Scientist: The target is a bacterial hemerythrin domain-containing protein, and the binder is a 66-residue minibinder.

Target sequence: MPTKTPSKNVPANSSRSNSAPDAIELLESDHREVEALFEKFESARNDATKRKIAEDVCNALAVHAQVEEEIFYPACREAGVDSDLMNEAAVEHASAKELIAQILGGSGDEMWEAKVIVLSEQIEHHVEEEEGEMFVKARKAGLDSAKLGQRMAARKAELQASVATSPSKPAASPRATKAK

Starting binder: QSSSAIIRAIVQAFIQAIIEFMEYIMKERKKNGGDPDEDRRRIKEFAKEVLREFFRAYREYRRAAQ

Predicted structure:
């Protein structure tokens, strides 16, 4: 009997036959990463550390949203998943992108921390809507696909590399490599 | 199409207005020796309520327009 899908807190795939995440597992993993970054932001005490975490989470969100818009949402629409869900998600993405642009472009802005707090609340709402409804319907439509996940992972890796080498703007990631 | 673009523009303006309002609040609290953890908590509560109400109204608008 099929009893479960892997979750973030399961020791996923280290010795199992299926080691690559499917499309929805990839997105859920991104959501957990972003949530962890927001938690680190809230517990950090000095501004330099907070700014670095803020840049990391903004870049992760920009990459995540673009993979969804380019690959996942079109696949959902093609499979007949409610277009209203993708339409609402697109509005939420537009709102988040505006905050992200202000956070990354206004590093001398004294309200940057407040903007990160507002972004975190908006992302919480967005994740709840996706995981509570869109992803449930997407799984029923067969979009928990390893093949789709491979396309999305490849695109994510390309976008992450592009962020690291952004041409001139300080919007580029501050090299969150310090964590490891 | 044009109504979707207008809604996106309104969302952007609303976010900007929220940020500017919170900028004033945080400056006043810092000037008065306010507690940074309390400032963060109030900002989170404000952002949560305002964003939740906005997207709730947007969903109702979209469903009624179908």

Where is the site?

Colleague: It lies on a mostly helical surface of the target, where acidic residues such as E42, D84, E88 and E121 accompany nonpolar ones such as V91, L99, M111, I117 and V118. The binder faces it with two helices. Every structure and binding outcome here comes from computation, not experiment.

Scientist: We compare each mutant with the reference, the best design so far. What happens with I to Y at position 43 and F to N at position 55 of the binder?

Colleague: The pair is predicted to be harmful. In the starting binder's second helix, I43 grazes target A114 and I117, while F55 rests against target E92 and H125. The mutant cannot be placed reliably, so its contacts are unknown.

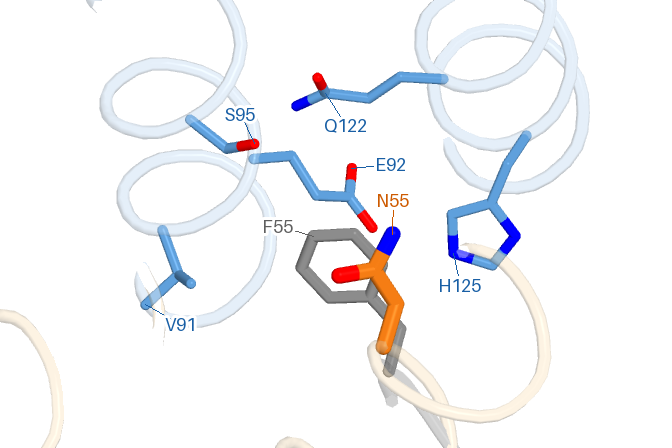
F to N at position 55, overlaid on the earlier pose near target E92 and H125, with the old side chain gray, the new one orange and target residues blue. Only one of the repeated predictions is pictured each time, with dashes for its possible hydrogen bonds; the description keeps to bonds found in a majority of the models.

Scientist: And R to L at position 59?

Colleague: The modelled interaction gets weaker. R59 only brushes target H125 and E129. Leucine removes a positive charge near an acidic surface, which may matter, but the mutant's pose is too uncertain to tell.

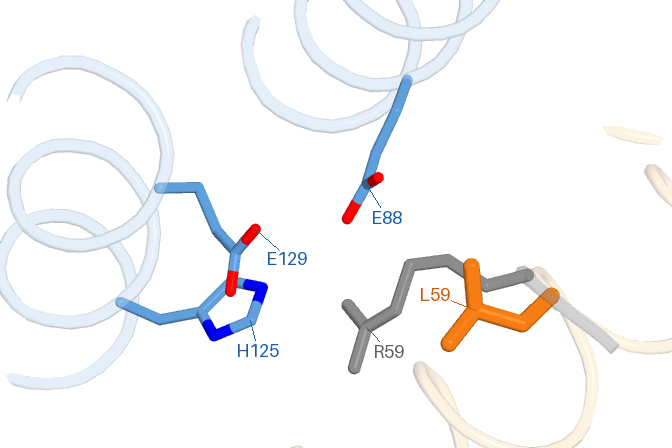
R to L at position 59, overlaid on the earlier pose near target E88, H125 and E129.

Scientist: What about I to S at position 15 with I to K at position 43?

Colleague: That is a predicted loss, again without a trustworthy pose. I15, in the first helix, lies against target L99, and I43 sits near target I117. Both replacements put polar groups beside nonpolar partners, so either could be responsible.

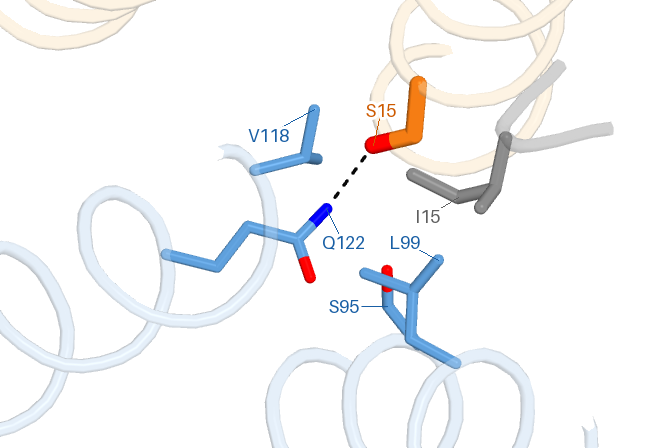
I to S at position 15, with target S95, L99, V118 and Q122.

Scientist: Suppose we make M to P at position 26 and L to Q at position 51.

Colleague: This mutant is predicted to bind more weakly, and its placement is unresolved. M26 meets target M111, and L51 leans on target E121 and Q122. Proline tends to disrupt helices and glutamine is more polar than leucine, but their effects cannot be separated.

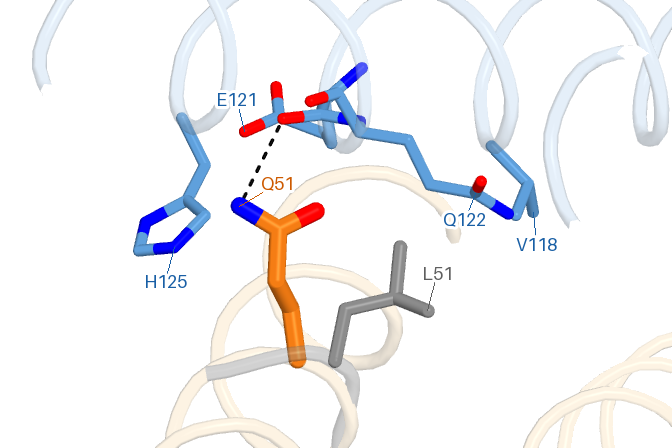
L to Q at position 51, with target V118, E121, Q122 and H125.

Scientist: How about M to I at position 22 and K to R at position 44?

Colleague: The modelled interaction gets much stronger, and this becomes the reference. Position 22 keeps target M111 and trades V118 for A114. K44 forms a salt bridge with target E42 and touches I117; arginine keeps both and also pairs with E121, plausibly because its broad charged tip can engage several carboxylates. The pose shifts too, bringing binder I15 to target E98 and binder I19 to target M111, so neither replacement earns sole credit.

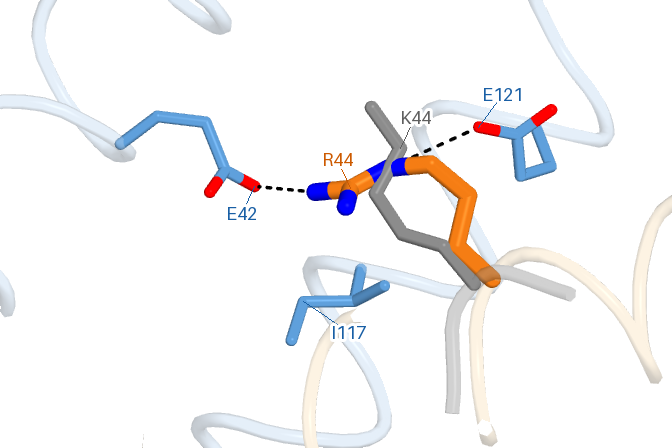
K to R at position 44, with target E42, I117 and E121.

Scientist: From there, what do M to N at position 26 and R to T at position 62 do?

Colleague: They are predicted to be harmless, with no real gain, so the reference stays. Asparagine only skims target E110 and M111, where methionine sits snugly, and threonine gives up the salt bridge to target D84. Those contacts seem dispensable in this design.

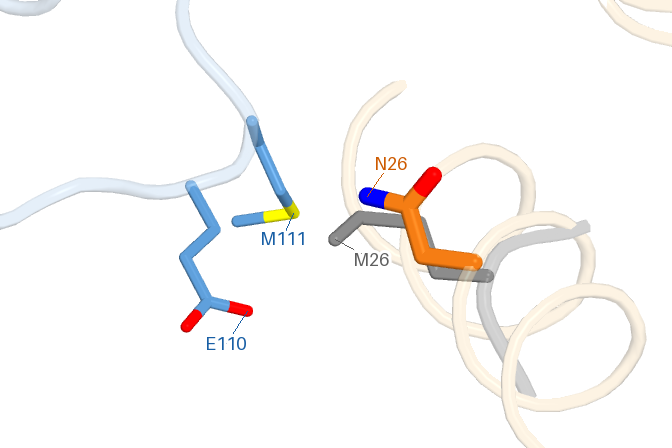
M to N at position 26, with target E110 and M111.

Scientist: What of I to S at position 7 with R to I at position 44?

Colleague: The predicted loss is large. Serine nearly lets go of target V91. I44 still touches target I117 but cannot form salt bridges with E42 and E121. The binder shifts, gaining contacts around its position 59 and 63 arginines while V11, I15 and I18 lose partners. The missing charge pairs are a likely contributor, though not isolated.

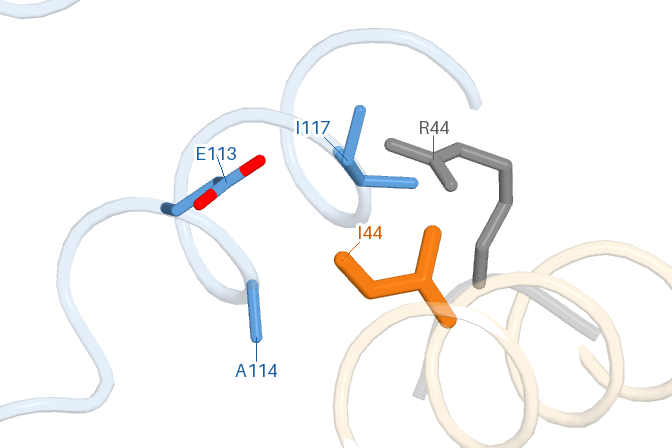
R to I at position 44, with the old binder overlaid on the new pose near target E113, A114 and I117.

Scientist: And V to A at position 11, alone?

Colleague: It is predicted to bind far more weakly. V11, in the first helix, nestles against target A94 and S95, while alanine here reaches only S95. Valine's extra methyl groups probably fill space beside these small residues that alanine leaves empty.

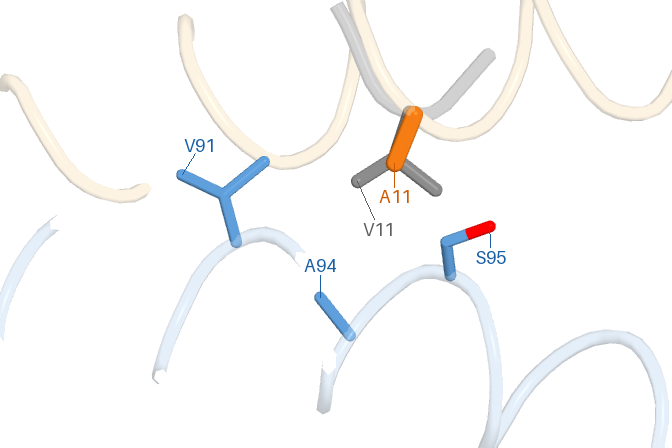
V to A at position 11, with target V91, A94 and S95.

Scientist: How do I to V at position 7 and E to V at position 23 fare?

Colleague: They are predicted to be harmful. Position 7 keeps target V91 and position 23 keeps target M111, so the local contacts explain little. The pose moves, however: binder V11, I15 and I18 lose target S95, E98 and V118, respectively, and new contacts from binder R8, Q12 and I19 apparently do not compensate.

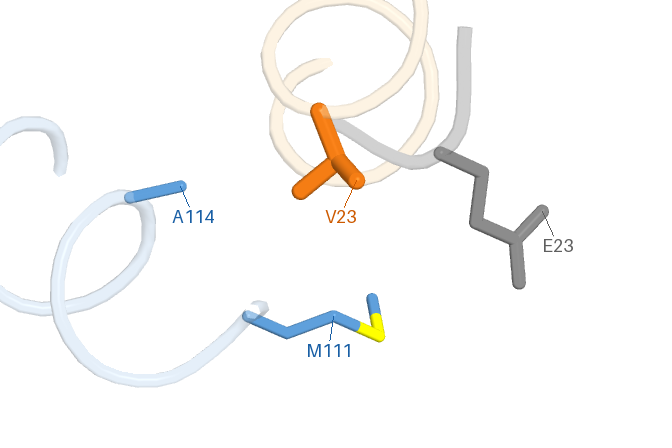
E to V at position 23, with target M111 and A114.

Scientist: What does R to L at position 59 do in the present reference?

Colleague: The modelled interaction gets much weaker. Here R59 forms salt bridges with target E88 and E129. Leucine still touches E88 but offers no charge. With only one replacement involved, this suggests that charge pairing matters more here than simple contact.

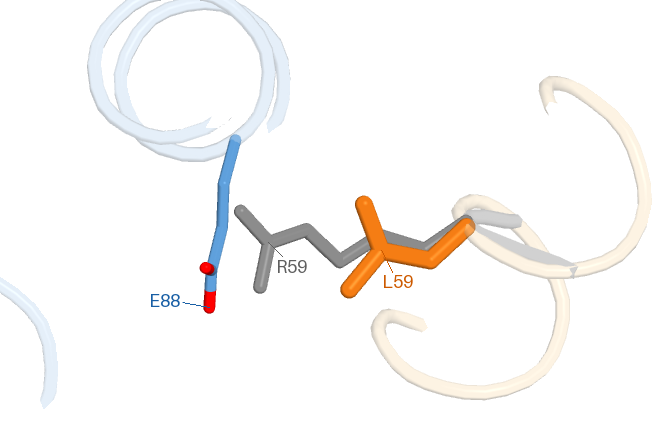
R to L at position 59, with the old binder overlaid on the new pose near target E88.

Scientist: Take I to V at position 15 with R to L at position 62.

Colleague: That mutant is predicted to bind more weakly. The shorter valine keeps target E98 but loses L99, and leucine reduces the salt bridge with target D84 to a glancing touch. The earlier threonine mutant tolerates losing that bridge, which casts some suspicion on position 15.

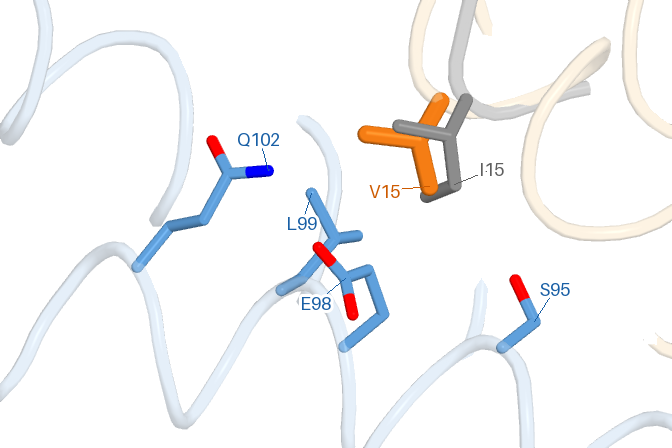
I to V at position 15, with target S95, E98, L99 and Q102.

Scientist: What about F to M at position 55?

Colleague: It brings a large predicted gain and becomes the reference. Phenylalanine contacts target E88, E92 and H125; methionine keeps only the glutamates, so added contacts are not the explanation. Perhaps a slim, flexible chain fits this spot more comfortably than a rigid ring.

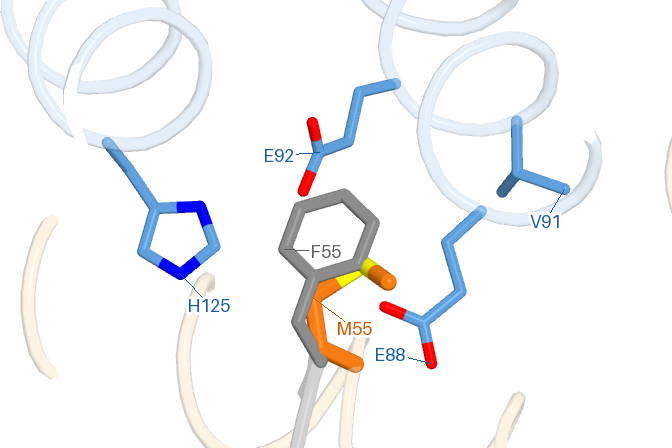
F to M at position 55, with target E88, V91, E92 and H125.

Scientist: And L to I at position 51 with Q to R at position 66?

Colleague: Together they are predicted to be helpful, and both carry forward. Isoleucine retains target E121 and Q122 and adds H125. At the binder's tail, glutamine hardly reaches target D84, whereas arginine forms a salt bridge with it. Either could supply the gain, which comes despite binder I7 leaving target V91.

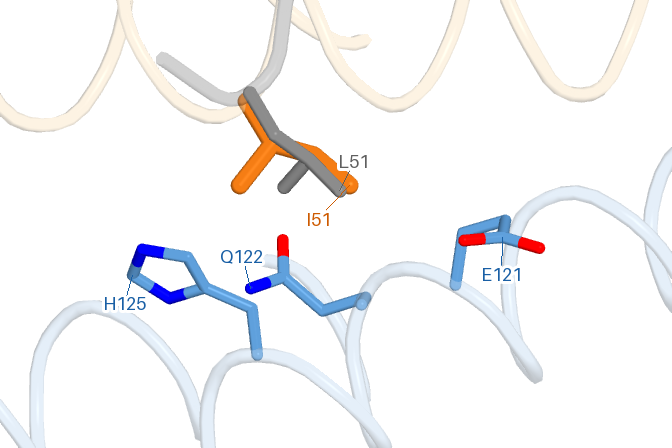
L to I at position 51, with target E121, Q122 and H125.

Scientist: What happens with V to A at position 11 plus R to L at position 62?

Colleague: The modelled interaction gets weaker. Alanine still reaches target A94 and S95, though with less bulk. Leucine touches target D84 and N87 but forfeits arginine's salt bridges to D84 and E88. Binder F14 and F54 also leave target S95, while binder I7, Q12 and I15 gain contacts.

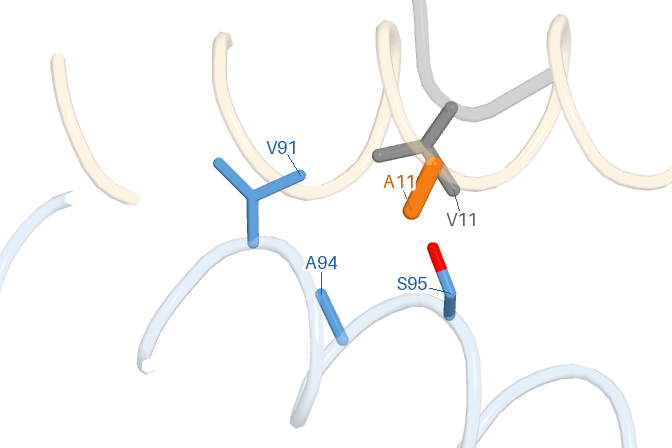
V to A at position 11, with target V91, A94 and S95.

Scientist: How about K to N at position 30 and I to L at position 51?

Colleague: This is a predicted loss. K30, in the first helix, pairs with target E110, while asparagine finds no lasting partner. Leucine keeps target Q122 but loses E121 and H125. That fits a preference for isoleucine's shape, although the lost salt bridge could equally account for it.

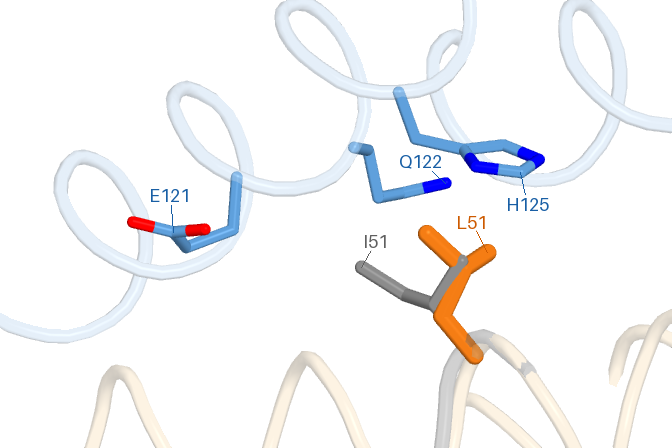
I to L at position 51, with target E121, Q122 and H125.

Scientist: And V to A at position 11 with I to V at position 15?

Colleague: The pair is predicted to be very harmful. Both positions keep their target partners, and V15 even adds S95, while binder I43 loses target I117. Contacts alone hardly explain a drop this size; trimming side chains on neighbouring helical turns may leave a looser fit.

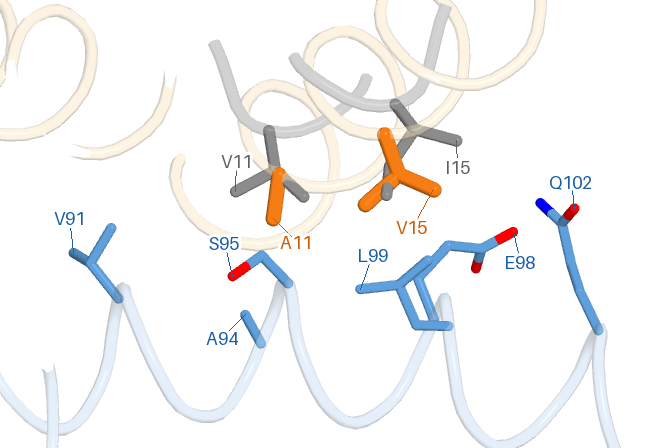
V to A at position 11 and I to V at position 15, with target A94, S95, E98 and L99.

Scientist: What do R to H at position 44 and M to Y at position 55 give?

Colleague: The mutant is predicted to bind more weakly. Histidine, usually uncharged, turns the salt bridges with target E42 and E121 into hydrogen bonds. Tyrosine puts a ring back at position 55, keeping target E92 and trading E88 for H125. Either may hurt, even though binder K48 gains salt bridges to target E121 and E124.

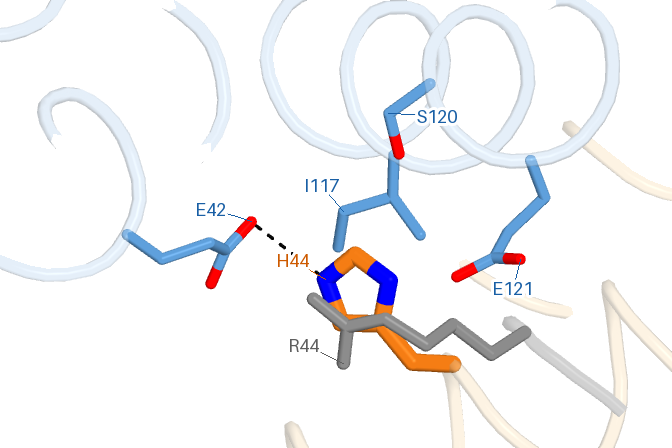
R to H at position 44, with target E42, I117, S120 and E121.

Scientist: What about V to A at position 11 with R to M at position 66?

Colleague: A large predicted loss follows. Alanine keeps target A94 and S95, but methionine drifts free of target D84. Among other changes, binder I43 and F54 lose their contacts. The alanine is costly alone in an earlier reference, so the tail's share is unclear.

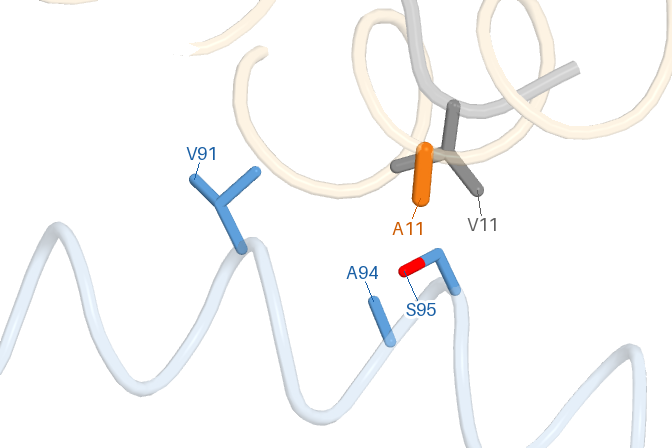
V to A at position 11, with target V91, A94 and S95.

Scientist: Which design comes out best overall?

Colleague: The one carrying I22, R44, I51, M55 and R66. It is predicted to bind far more tightly than the starting binder, with a confidently modelled interface.

Its sequence: QSSSAIIRAIVQAFIQAIIEFIEYIMKERKKNGGDPDEDRRRIREFAKEVIREFMRAYREYRRAAR

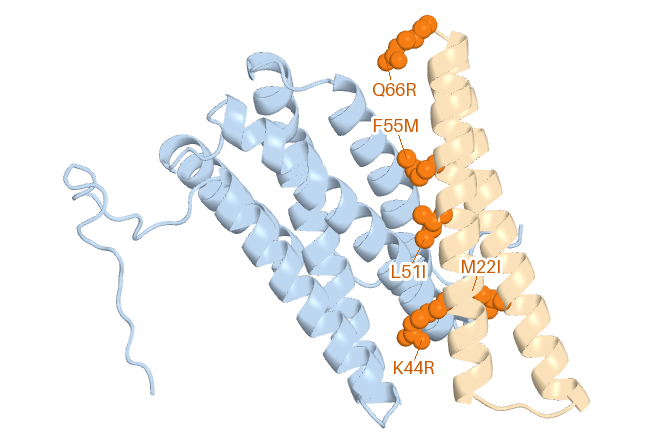
The whole final complex, with the target pale blue, the binder pale orange and side chains that differ from the start as orange spheres.

Scientist: So what does this target want from a binder?

Colleague: The predictions favor nonpolar side chains that fit closely, flanked by positive charges. On the binder's first helix, that means valine at 11 against target A94 and S95, and isoleucines at 15, 19 and 22 along target L99, M111 and A114. On the second, they favor methionine at 55 against target E88 and E92, and probably isoleucine at 51 near target H125.

Arginine suits position 59, facing target E88, and position 44, between target E42 and E121. Arginines at 62 and 66 reach target D84, though 62 looks negotiable, as does methionine at 26. The evidence is clearest at 11, 55 and 59, where single replacements isolate the effect. The predictions argue against shrinking 11 or 15, placing an aromatic ring at 55, or removing the positive charge at 44 or 59.